# Side-chain substitutions in a minibinder against lipoprotein LprG

The starting design is a 63-residue helical minibinder, and its target is lipoprotein LprG from Pseudonocardiaceae. At the outset, the model cannot place it on the target with any confidence. Structures and outcomes here are all computed, not measured, with each substitution judged by how a model rates the predicted interface.

Target sequence: MRRRALAALVAVALLSGCTAEPRPLSAVEAERLAMIRYTAYEAKILGVRARVPAPGGALVLDGRVDVAEHVGYATLRTEGRDDDASAGLLQWSLGKVAFNGTRSAAPVDPPPVEGWQLRPMQTSGSELDGVLRLVLNLGSDRPENAQLLQQSTARWVGSEDVRGKRVDVFEGPRASGGGSRLKYWVDGDGRLHRVQARMGENQEPAVVDLVPGGAPITALAPLTG

Starting design: MTKKEKRKADTLDRMKHRYILFKALFGDAIKDSIETGNLTDDAINVITFVATTFAEKIEELKQ

Computed backbone of the complex, before any changes:
């Protein structure tokens, strides 16, 4: 019994031993992290695939966002069903969320003209809406201040491959009060491939994968009001 | 398991997954109506969505 418990601990430790020790950003790393919002803005349209923890089970958002016009269009489904029987369509702006229960494997272009249920965007208390806001705000028409990032609590925490591209993993600056940090997967050109965020104190993090490009989004008229 | 039983089990699983979506999308609208004591437009939209969703699923289960 003790030797099997020791072997289990060693196996867990070996699996956990892939994490690198965090360290401060180099000047080059700070410049790359400072660029992520600008490179997203230059792409304008980002493909988005997100896993969002929620009470009762995780949600999967799959679609695209326009980071310049601040509008998203995606399918929303629960984890565990990949067919369109469980899916619905979601469009959102910074102020509103629109859901359509029409089952689809992918966003339909143009969007359906009927069947949308609108509600306000929630600014707190919703893991889903936290991710919806996060992805709309991934773009900025100017880079962040790299010197301030290098002087901040932001740090390098490792490197890995994402979809065949070598990326570094950064943690952003510590939130005031010492809250959870965002994690960023950033390539050598300062492009963001993945972001990870905790939407609650002890929640499993949301994971958002990003790919530049996609069709323009035809926004529903009520979203722009 | 018969074909009919398999269809029923799949329908119930879809209803469970739609409920998870409903909670994530609209759960806070009902809470807000309770706290304010008002039936808001958001609460009306939620009630309409729920009624329509379950009516569709009830029809599927009758087959």
């Amino acid at each position: 019994m003790r030797r099997r418990a020791l072997a289990a601990l060693v196996a867990v430790a070996l699996l956990s031993g892939c994490t690198a020790e965090p360290r401060p950003l180099s000047a080059v790393e700070a410049e790359r992290l400072a660029m992520i919002r600008y490179t997203a803005y230059e792409a304008k349209i980002l493909g988005v695939r997100a896993r969002v923890p929620a009470p009762g089970g995780a949600l999967v958002l799959d679609g695209r966002v326009d980071v310049a016009e601040h509008v998203g269009y995606a399918t929303l489904r629960t984890e565990g069903r990949d067919d369109d029987a469980s899916a619905g369509l979601l469009q959102w702006s910074l102020g509103k969320v629109a859901f359509n229960g029409t089952r689809s494997a992918a966003p339909v272009d143009p969007p359906p003209v009927e069947g949308w249920q609108l509600r306000p965007m929630q600014t707190s208390g919703s893991e889903l809406d936290g991710v919806l806001r996060l992805v709309l705000n991934l773009g900025s028409d100017r880079p962040e201040n790299a010197q301030l990032l290098q002087q901040s609590t932001a740090r390098w925490v490792g490197s890995e491959d994402v979809r065949g591209k070598r990326v570094d993993v950064f943690e952003g600056p510590r939130a005031s009060g010492g809250g959870s940090r965002l994690k960023y997967w950033v390539d050598g050109d300062g492009r963001l491939h993945r972001v990870q965020a905790r939407m609650g104190e002890n929640q499993e993090p949301a994971v958002v994968d990003l790919v530049p490009g996609g069709a323009p989004i035809t926004a529903l008229a009520p979203l722009t009001g | 398991m018969t074909k009919k039983e398999k269809r029923k089990a799949d329908t119930l699983d879809r209803m469970k997954h739609r409920y998870i979506l409903f909670k994530a999308l609209f759960g806070d609208a009902i809470k807000d109506s309770i706290e304010t004591g008002n039936l808001t437009d958001d609460a009306i939209n939620v009630i309409t969505f729920v009624a329509t969703t379950f009516a569709e699923k009830i029809e599927e289960l009758k087959q």

Each mutant is made from, and compared with, the working design, meaning the best sequence up to that point.

## 1. I to W at position 20

I20 sits in the binder's first helix. Without a reliable pose, it has no contacts to describe.

Predicted binding is much stronger with tryptophan, and this mutant becomes the working design. W20 lies against target A54, G56, G57, A58, L59 and T78, and hydrogen bonds to the backbone of target P55. Glycine and alanine leave the target's backbone exposed, so a broad, flat ring can probably settle close to it and anchor the helix.

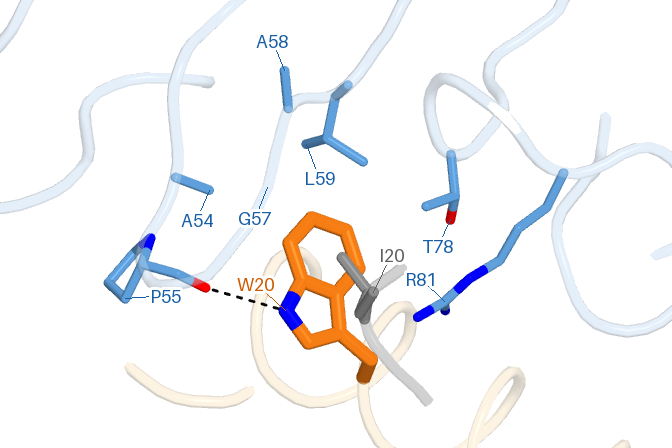
I to W at position 20 near target A54, P55, L59 and T78, with the old side chain gray, the new one orange and target residues blue. The close-ups each come from a single predicted structure, whose polar contacts are dashed; the discussion ignores those that don't recur across predictions.

## 2. D to T at position 42

D42, in the binder's second helix, rests against target P120.

The substitution is predicted to be very harmful, and the working design keeps its aspartate. The mutant has no dependable pose. One contact with a proline hardly explains that, though the lost negative charge or threonine's poorer fit in a helix may contribute.

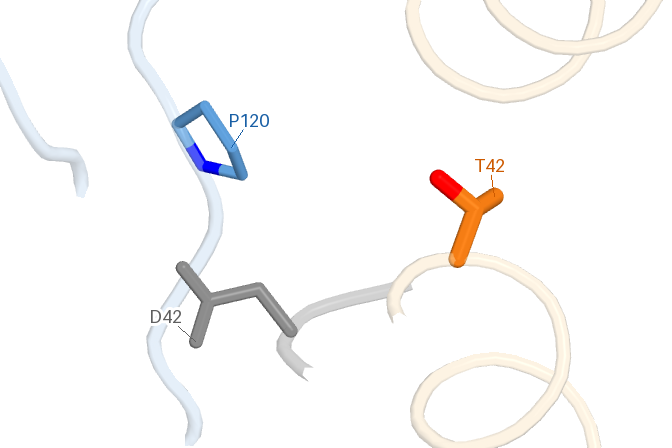
D to T at position 42 beside target P120, overlaid on the earlier pose.

## 3. D to N at position 42, N to H at position 45

Both sites are in the binder's second helix, where D42 meets target P120 and N45 only grazes target Q117.

Predicted binding is far weaker, so neither substitution is kept. The model can no longer place the binder reliably. Asparagine has roughly aspartate's shape without its charge, which hints that the charge matters, but the bulkier H45 could also be responsible.

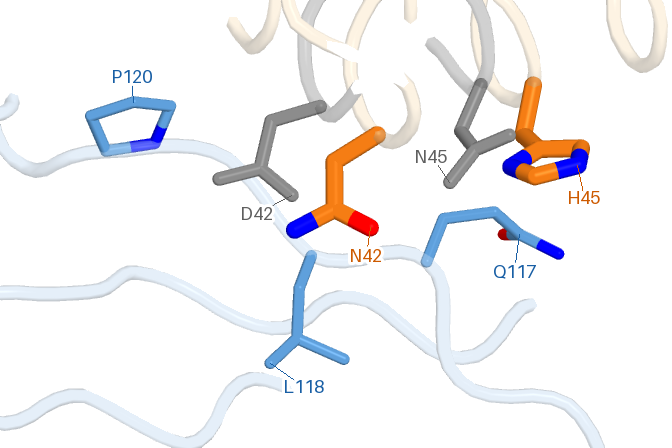
D to N at position 42 and N to H at position 45, with target Q117, L118 and P120.

## 4. L to Q at position 25, A to S at position 29

Binder L25 presses against target F99, and its backbone hydrogen bonds to target R119. Binder A29 brushes target R119 and Q122.

This pair is predicted to be strongly harmful and is dropped. No clear pose remains. Glutamine can still make a backbone hydrogen bond, so a likelier problem is its polar amide next to an aromatic ring. A share for S29 cannot be excluded.

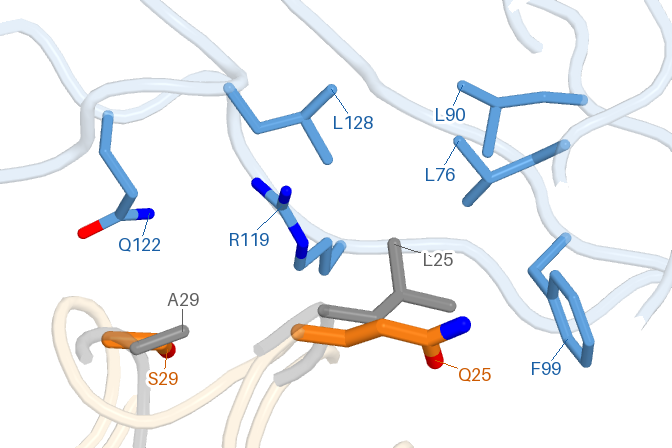
L to Q at position 25 and A to S at position 29, overlaid on the earlier pose near target L76, F99, R119 and Q122.

## 5. V to G at position 46, F to Y at position 49

On the binder's second helix, V46 touches target R119, while F49 lies against target F99 and Q117.

The mutant's predicted binding is much weaker, and the working design stands. Y49 keeps both partners, but G46 makes no consistent contact. Elsewhere, binder D13 gains a salt bridge to target R81, binder H17 loses its hydrogen bond and packing with target D83, and binder W20 leaves target A54. Glycine removes a side chain and tends to loosen helices, making it the likelier cause, although tyrosine is not tested alone.

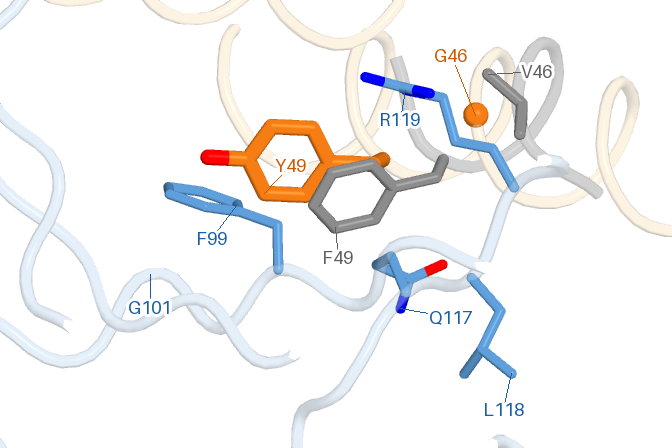
V to G at position 46 and F to Y at position 49, with target F99, Q117 and R119.

## 6. F to S at position 26, D to F at position 42

Binder F26 contacts target F99, Q117 and R119, and binder D42 sits against target P120.

Together the substitutions are predicted to be very harmful, and both are discarded. The binder's placement becomes uncertain. Serine cannot cover the surface that a phenyl ring does, and position 42 again loses its acid, so either might account for the result.

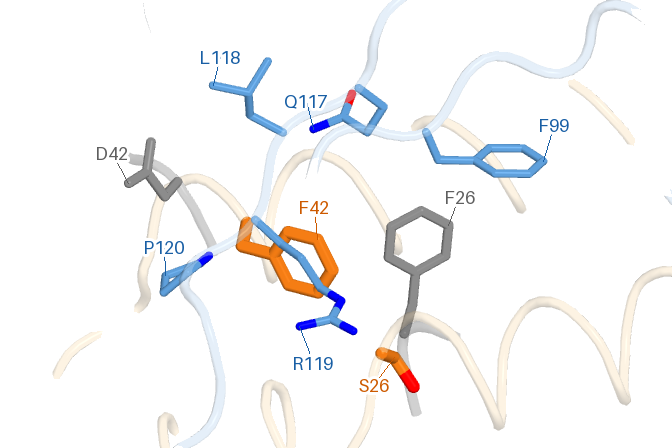
F to S at position 26 and D to F at position 42, overlaid on the earlier pose with target F99, Q117, R119 and P120.

## 7. A to V at position 24, L to F at position 25

Binder A24 nestles against target L59. Its neighbour L25 has the packing with target F99 and the backbone hydrogen bond to target R119.

Predicted binding turns out far weaker, leaving the working design unchanged. The model finds no convincing pose. Both new residues are hydrophobic but larger than the old ones, which suggests crowding at one or both sites.

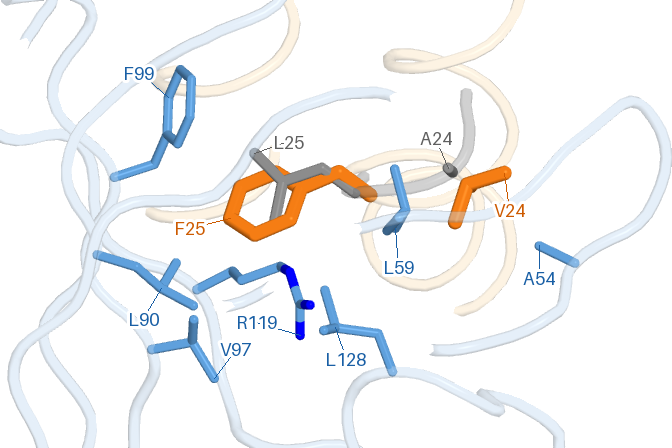
A to V at position 24 and L to F at position 25, among target L59, V97, F99 and R119.

## 8. A to D at position 29, D to T at position 42

Binder A29 lies at the edge of target R119 and Q122, and binder D42 touches target P120.

The combination is predicted to be severely harmful and is not carried forward. Again there is no reliable pose. T42 alone has this effect in mutant 2, so we learn only that an acid near the target's arginine does not rescue it.

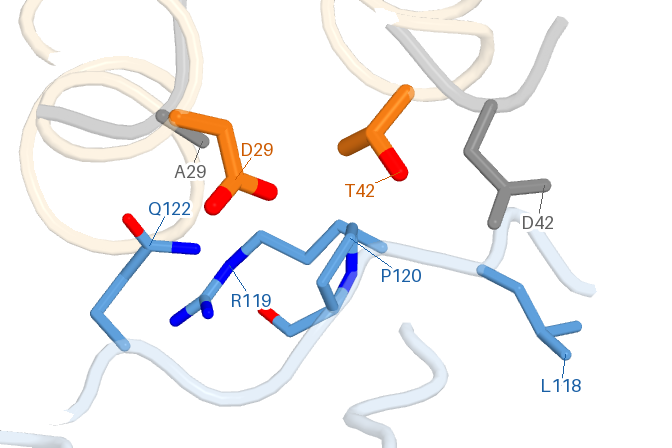
A to D at position 29 and D to T at position 42, overlaid on the earlier pose near target R119, P120 and Q122.

## 9. R to S at position 14, F to M at position 26

Binder R14 forms a salt bridge with target D84 and leans on target A85. Binder F26 covers target F99, Q117 and R119.

Much weaker binding is predicted, and the mutant is set aside. It has no settled pose. Serine gives up the salt bridge, while methionine replaces a rigid ring with a flexible chain, and the two effects cannot be separated.

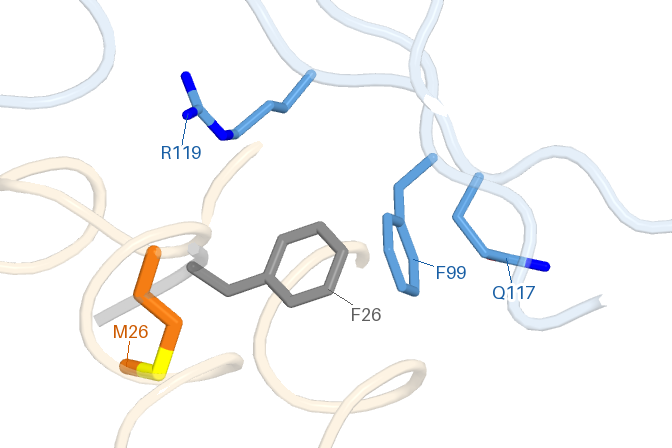
The F to M substitution at position 26, with target F99, Q117 and R119.

## 10. R to K at position 18, F to M at position 26

Binder R18 lies against target A85 and hydrogen bonds to its backbone. Binder F26 again starts out against target F99, Q117 and R119.

These substitutions are also predicted to be very harmful, so the working design stays. The pose is lost. M26 is shared with mutant 9, which casts suspicion on it. However, lysine lacks arginine's spread of hydrogen bond donors and could do damage too.

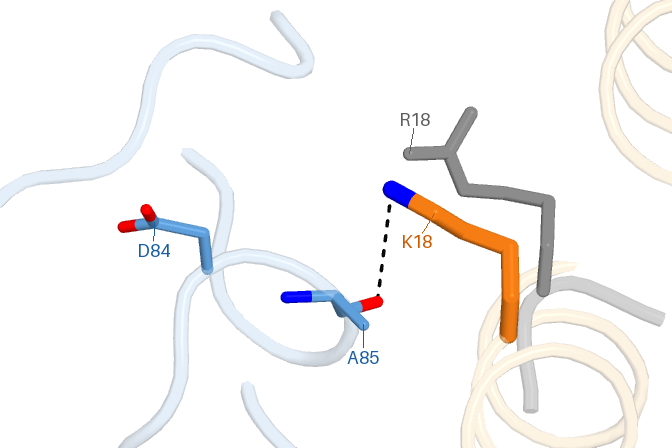
The R to K substitution at position 18, beside target D84 and A85.

## 11. W to I at position 20, T to E at position 53

Binder W20 covers target A54, G56 through L59, and T78, with a hydrogen bond to the target's P55 backbone. T53, in the binder's second helix, has no lasting contact.

Predicted binding is stronger, and this becomes the working design. I20 touches only target G56 and T78, and E53 has no regular partner. Binder D10 and D13 gain salt bridges to target R81, although binder R14 now comes close to that same positive charge. Binder H17 loses its contacts with target D83, and binder R18 no longer packs against target A85.

Restoring I20 leaves E53 as the only difference from the start, so glutamate alone accounts for the large predicted gain over that sequence. Its contacts do not explain why, but an effect on the helix or on overall charge is possible. W20 and E53 are never tested together.

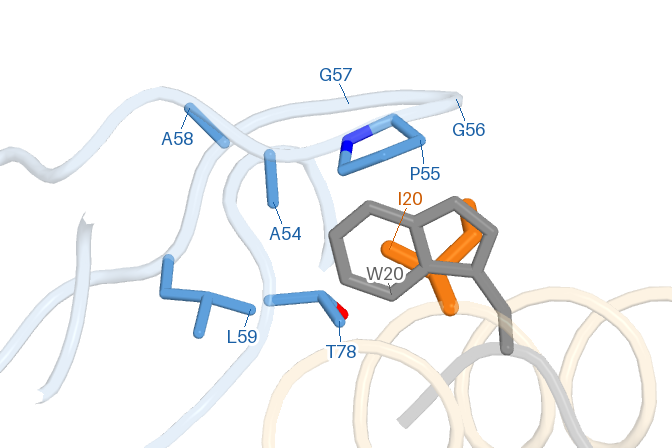
The W to I substitution at position 20, with target A54, P55, G56, L59 and T78.

## 12. K to L at position 23

K23, in the binder's first helix, makes only glancing contact with target P55.

The substitution is predicted to be harmless but brings no real gain, so lysine stays. L23 skims the same proline. Binder L21 picks up target R77, and binder K57 replaces R14 as the like charge near target R103. Position 23 is probably too peripheral for added hydrophobicity to help.

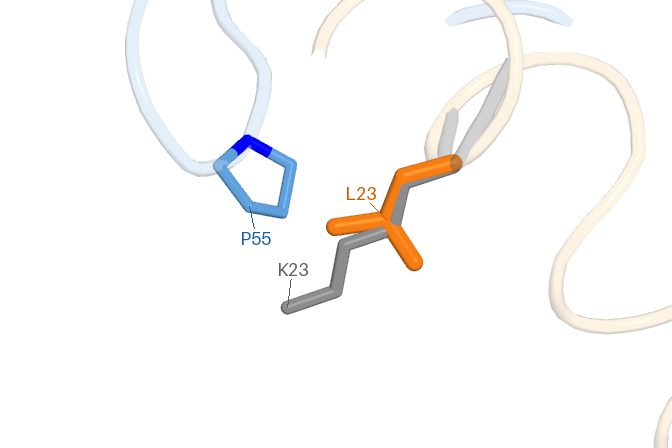
K to L at position 23, next to target P55.

## 13. L to A at position 21, F to M at position 26

In the working design, binder L21 fits against target L76 and F99, and binder F26 against target F99 and R119.

Predicted binding falls a long way, and neither substitution is retained. The model cannot settle on a pose. Both changes plausibly thin the packing around target F99. All three mutants with M26 fare badly, though each carries a second substitution.

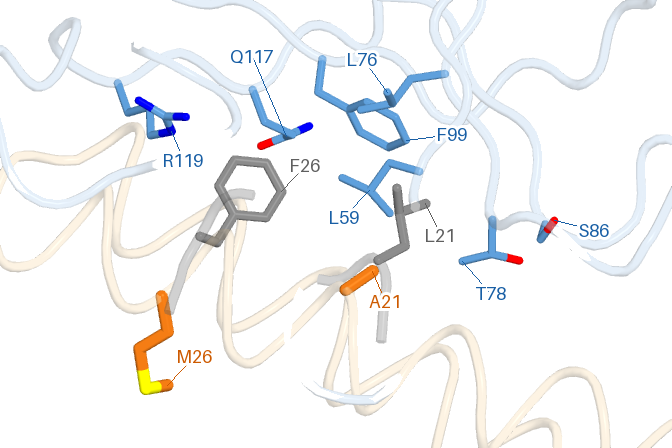
L to A at position 21 and F to M at position 26, overlaid on the earlier pose with target L76, F99 and R119.

## 14. A to S at position 24, F to V at position 49

Binder A24 touches target L59, while binder F49 reaches target F99 and Q117.

The pair is predicted to be harmful, though less drastically than the previous one, and is left behind. S24 still meets target L59, but V49 keeps only target Q117. Hydrogen bonds from binder R18 to the target's S86 backbone and from binder D28 to target Q122 also disappear. Valine is probably too short to reach the target's F99, and serine's hydroxyl may sit poorly against a leucine.

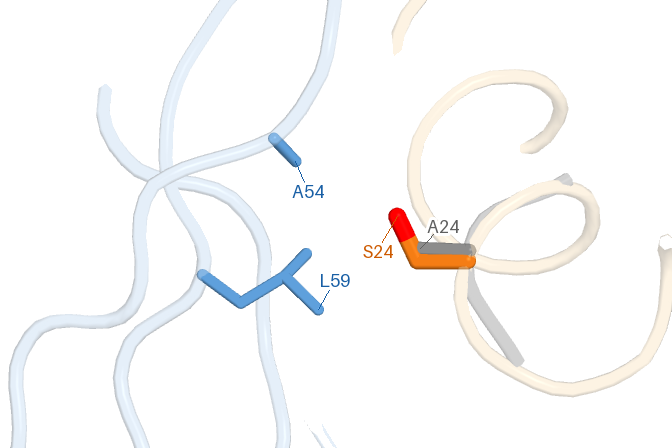
The A to S substitution at position 24, near target A54 and L59.

## 15. F to D at position 26

This time binder F26, which lies against target F99 and R119, is changed alone.

Predicted binding is far weaker, so phenylalanine remains. No trustworthy pose emerges. Aspartate could in principle pair with the arginine, but the site appears to need a broad nonpolar surface, a reading that also fits the serine and methionine mutants.

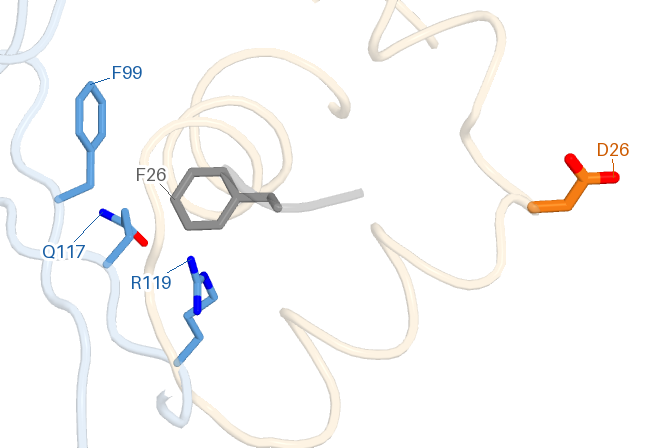
F to D at position 26, overlaid on the earlier pose with target F99, Q117 and R119.

## 16. E to K at position 59

E59, near the end of the binder's second helix, has no persistent contact with the target.

The charge reversal is predicted to be essentially neutral and is not adopted. K59 also stays clear of the target, while binder K57 approaches the like charge of target R103. The two hydrogen bonds lost in mutant 14 vanish here too, at no evident cost, which suggests they are dispensable.

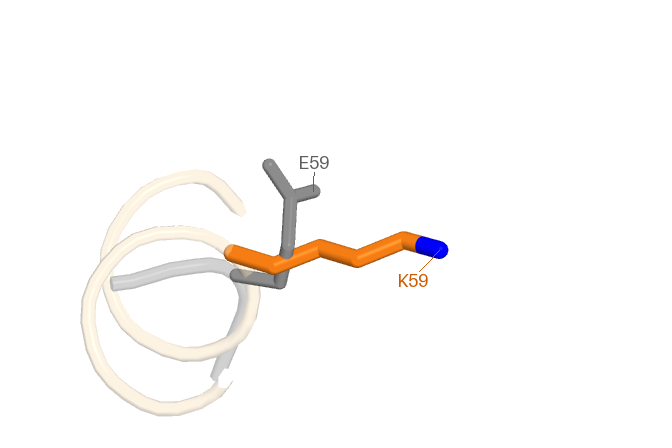
E to K at position 59, with no target residue close enough to be drawn.

## What the predictions favor for LprG

The best design overall is mutant 11. It differs from the start only by T to E at position 53, yet has a confidently modelled interface and much stronger predicted binding.

Final design: MTKKEKRKADTLDRMKHRYILFKALFGDAIKDSIETGNLTDDAINVITFVATEFAEKIEELKQ

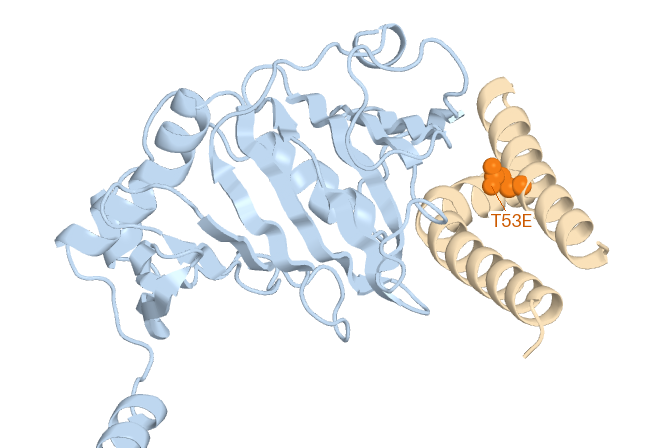
The final complex, with the target pale blue, the binder pale orange and the side chain that differs from the start as orange spheres.

The predictions favor a hydrophobic cluster around target F99, supplied by binder L21, F22, L25, F26 and F49, with the two leucines also reaching target L76. The clearest case is for phenylalanine at position 26. Paired substitutions give less direct support for leucine at 21 and 25, phenylalanine at 49, a small alanine at 24 against target L59, and valine at 46, which ends up against target Q117. Binder position 20 can work with tryptophan or, alongside E53, isoleucine.

Polar contacts flank this cluster in the final model. Binder D10 and D13 pair with target R81, binder H17 hydrogen bonds to target T78, and binder R18 to the backbone of target S86 and A87, though none is tested alone. Aspartate at 42, finally resting on target L118, and glutamate at 53 are both favored for reasons the contacts leave unclear. Binder positions 23 and 59 each tolerate the one substitution tried.

The changes to avoid, by these predictions, are shrinking the side chains around target F99, putting polar groups among them, enlarging binder positions 24 and 25 together, and removing the acid at binder position 42.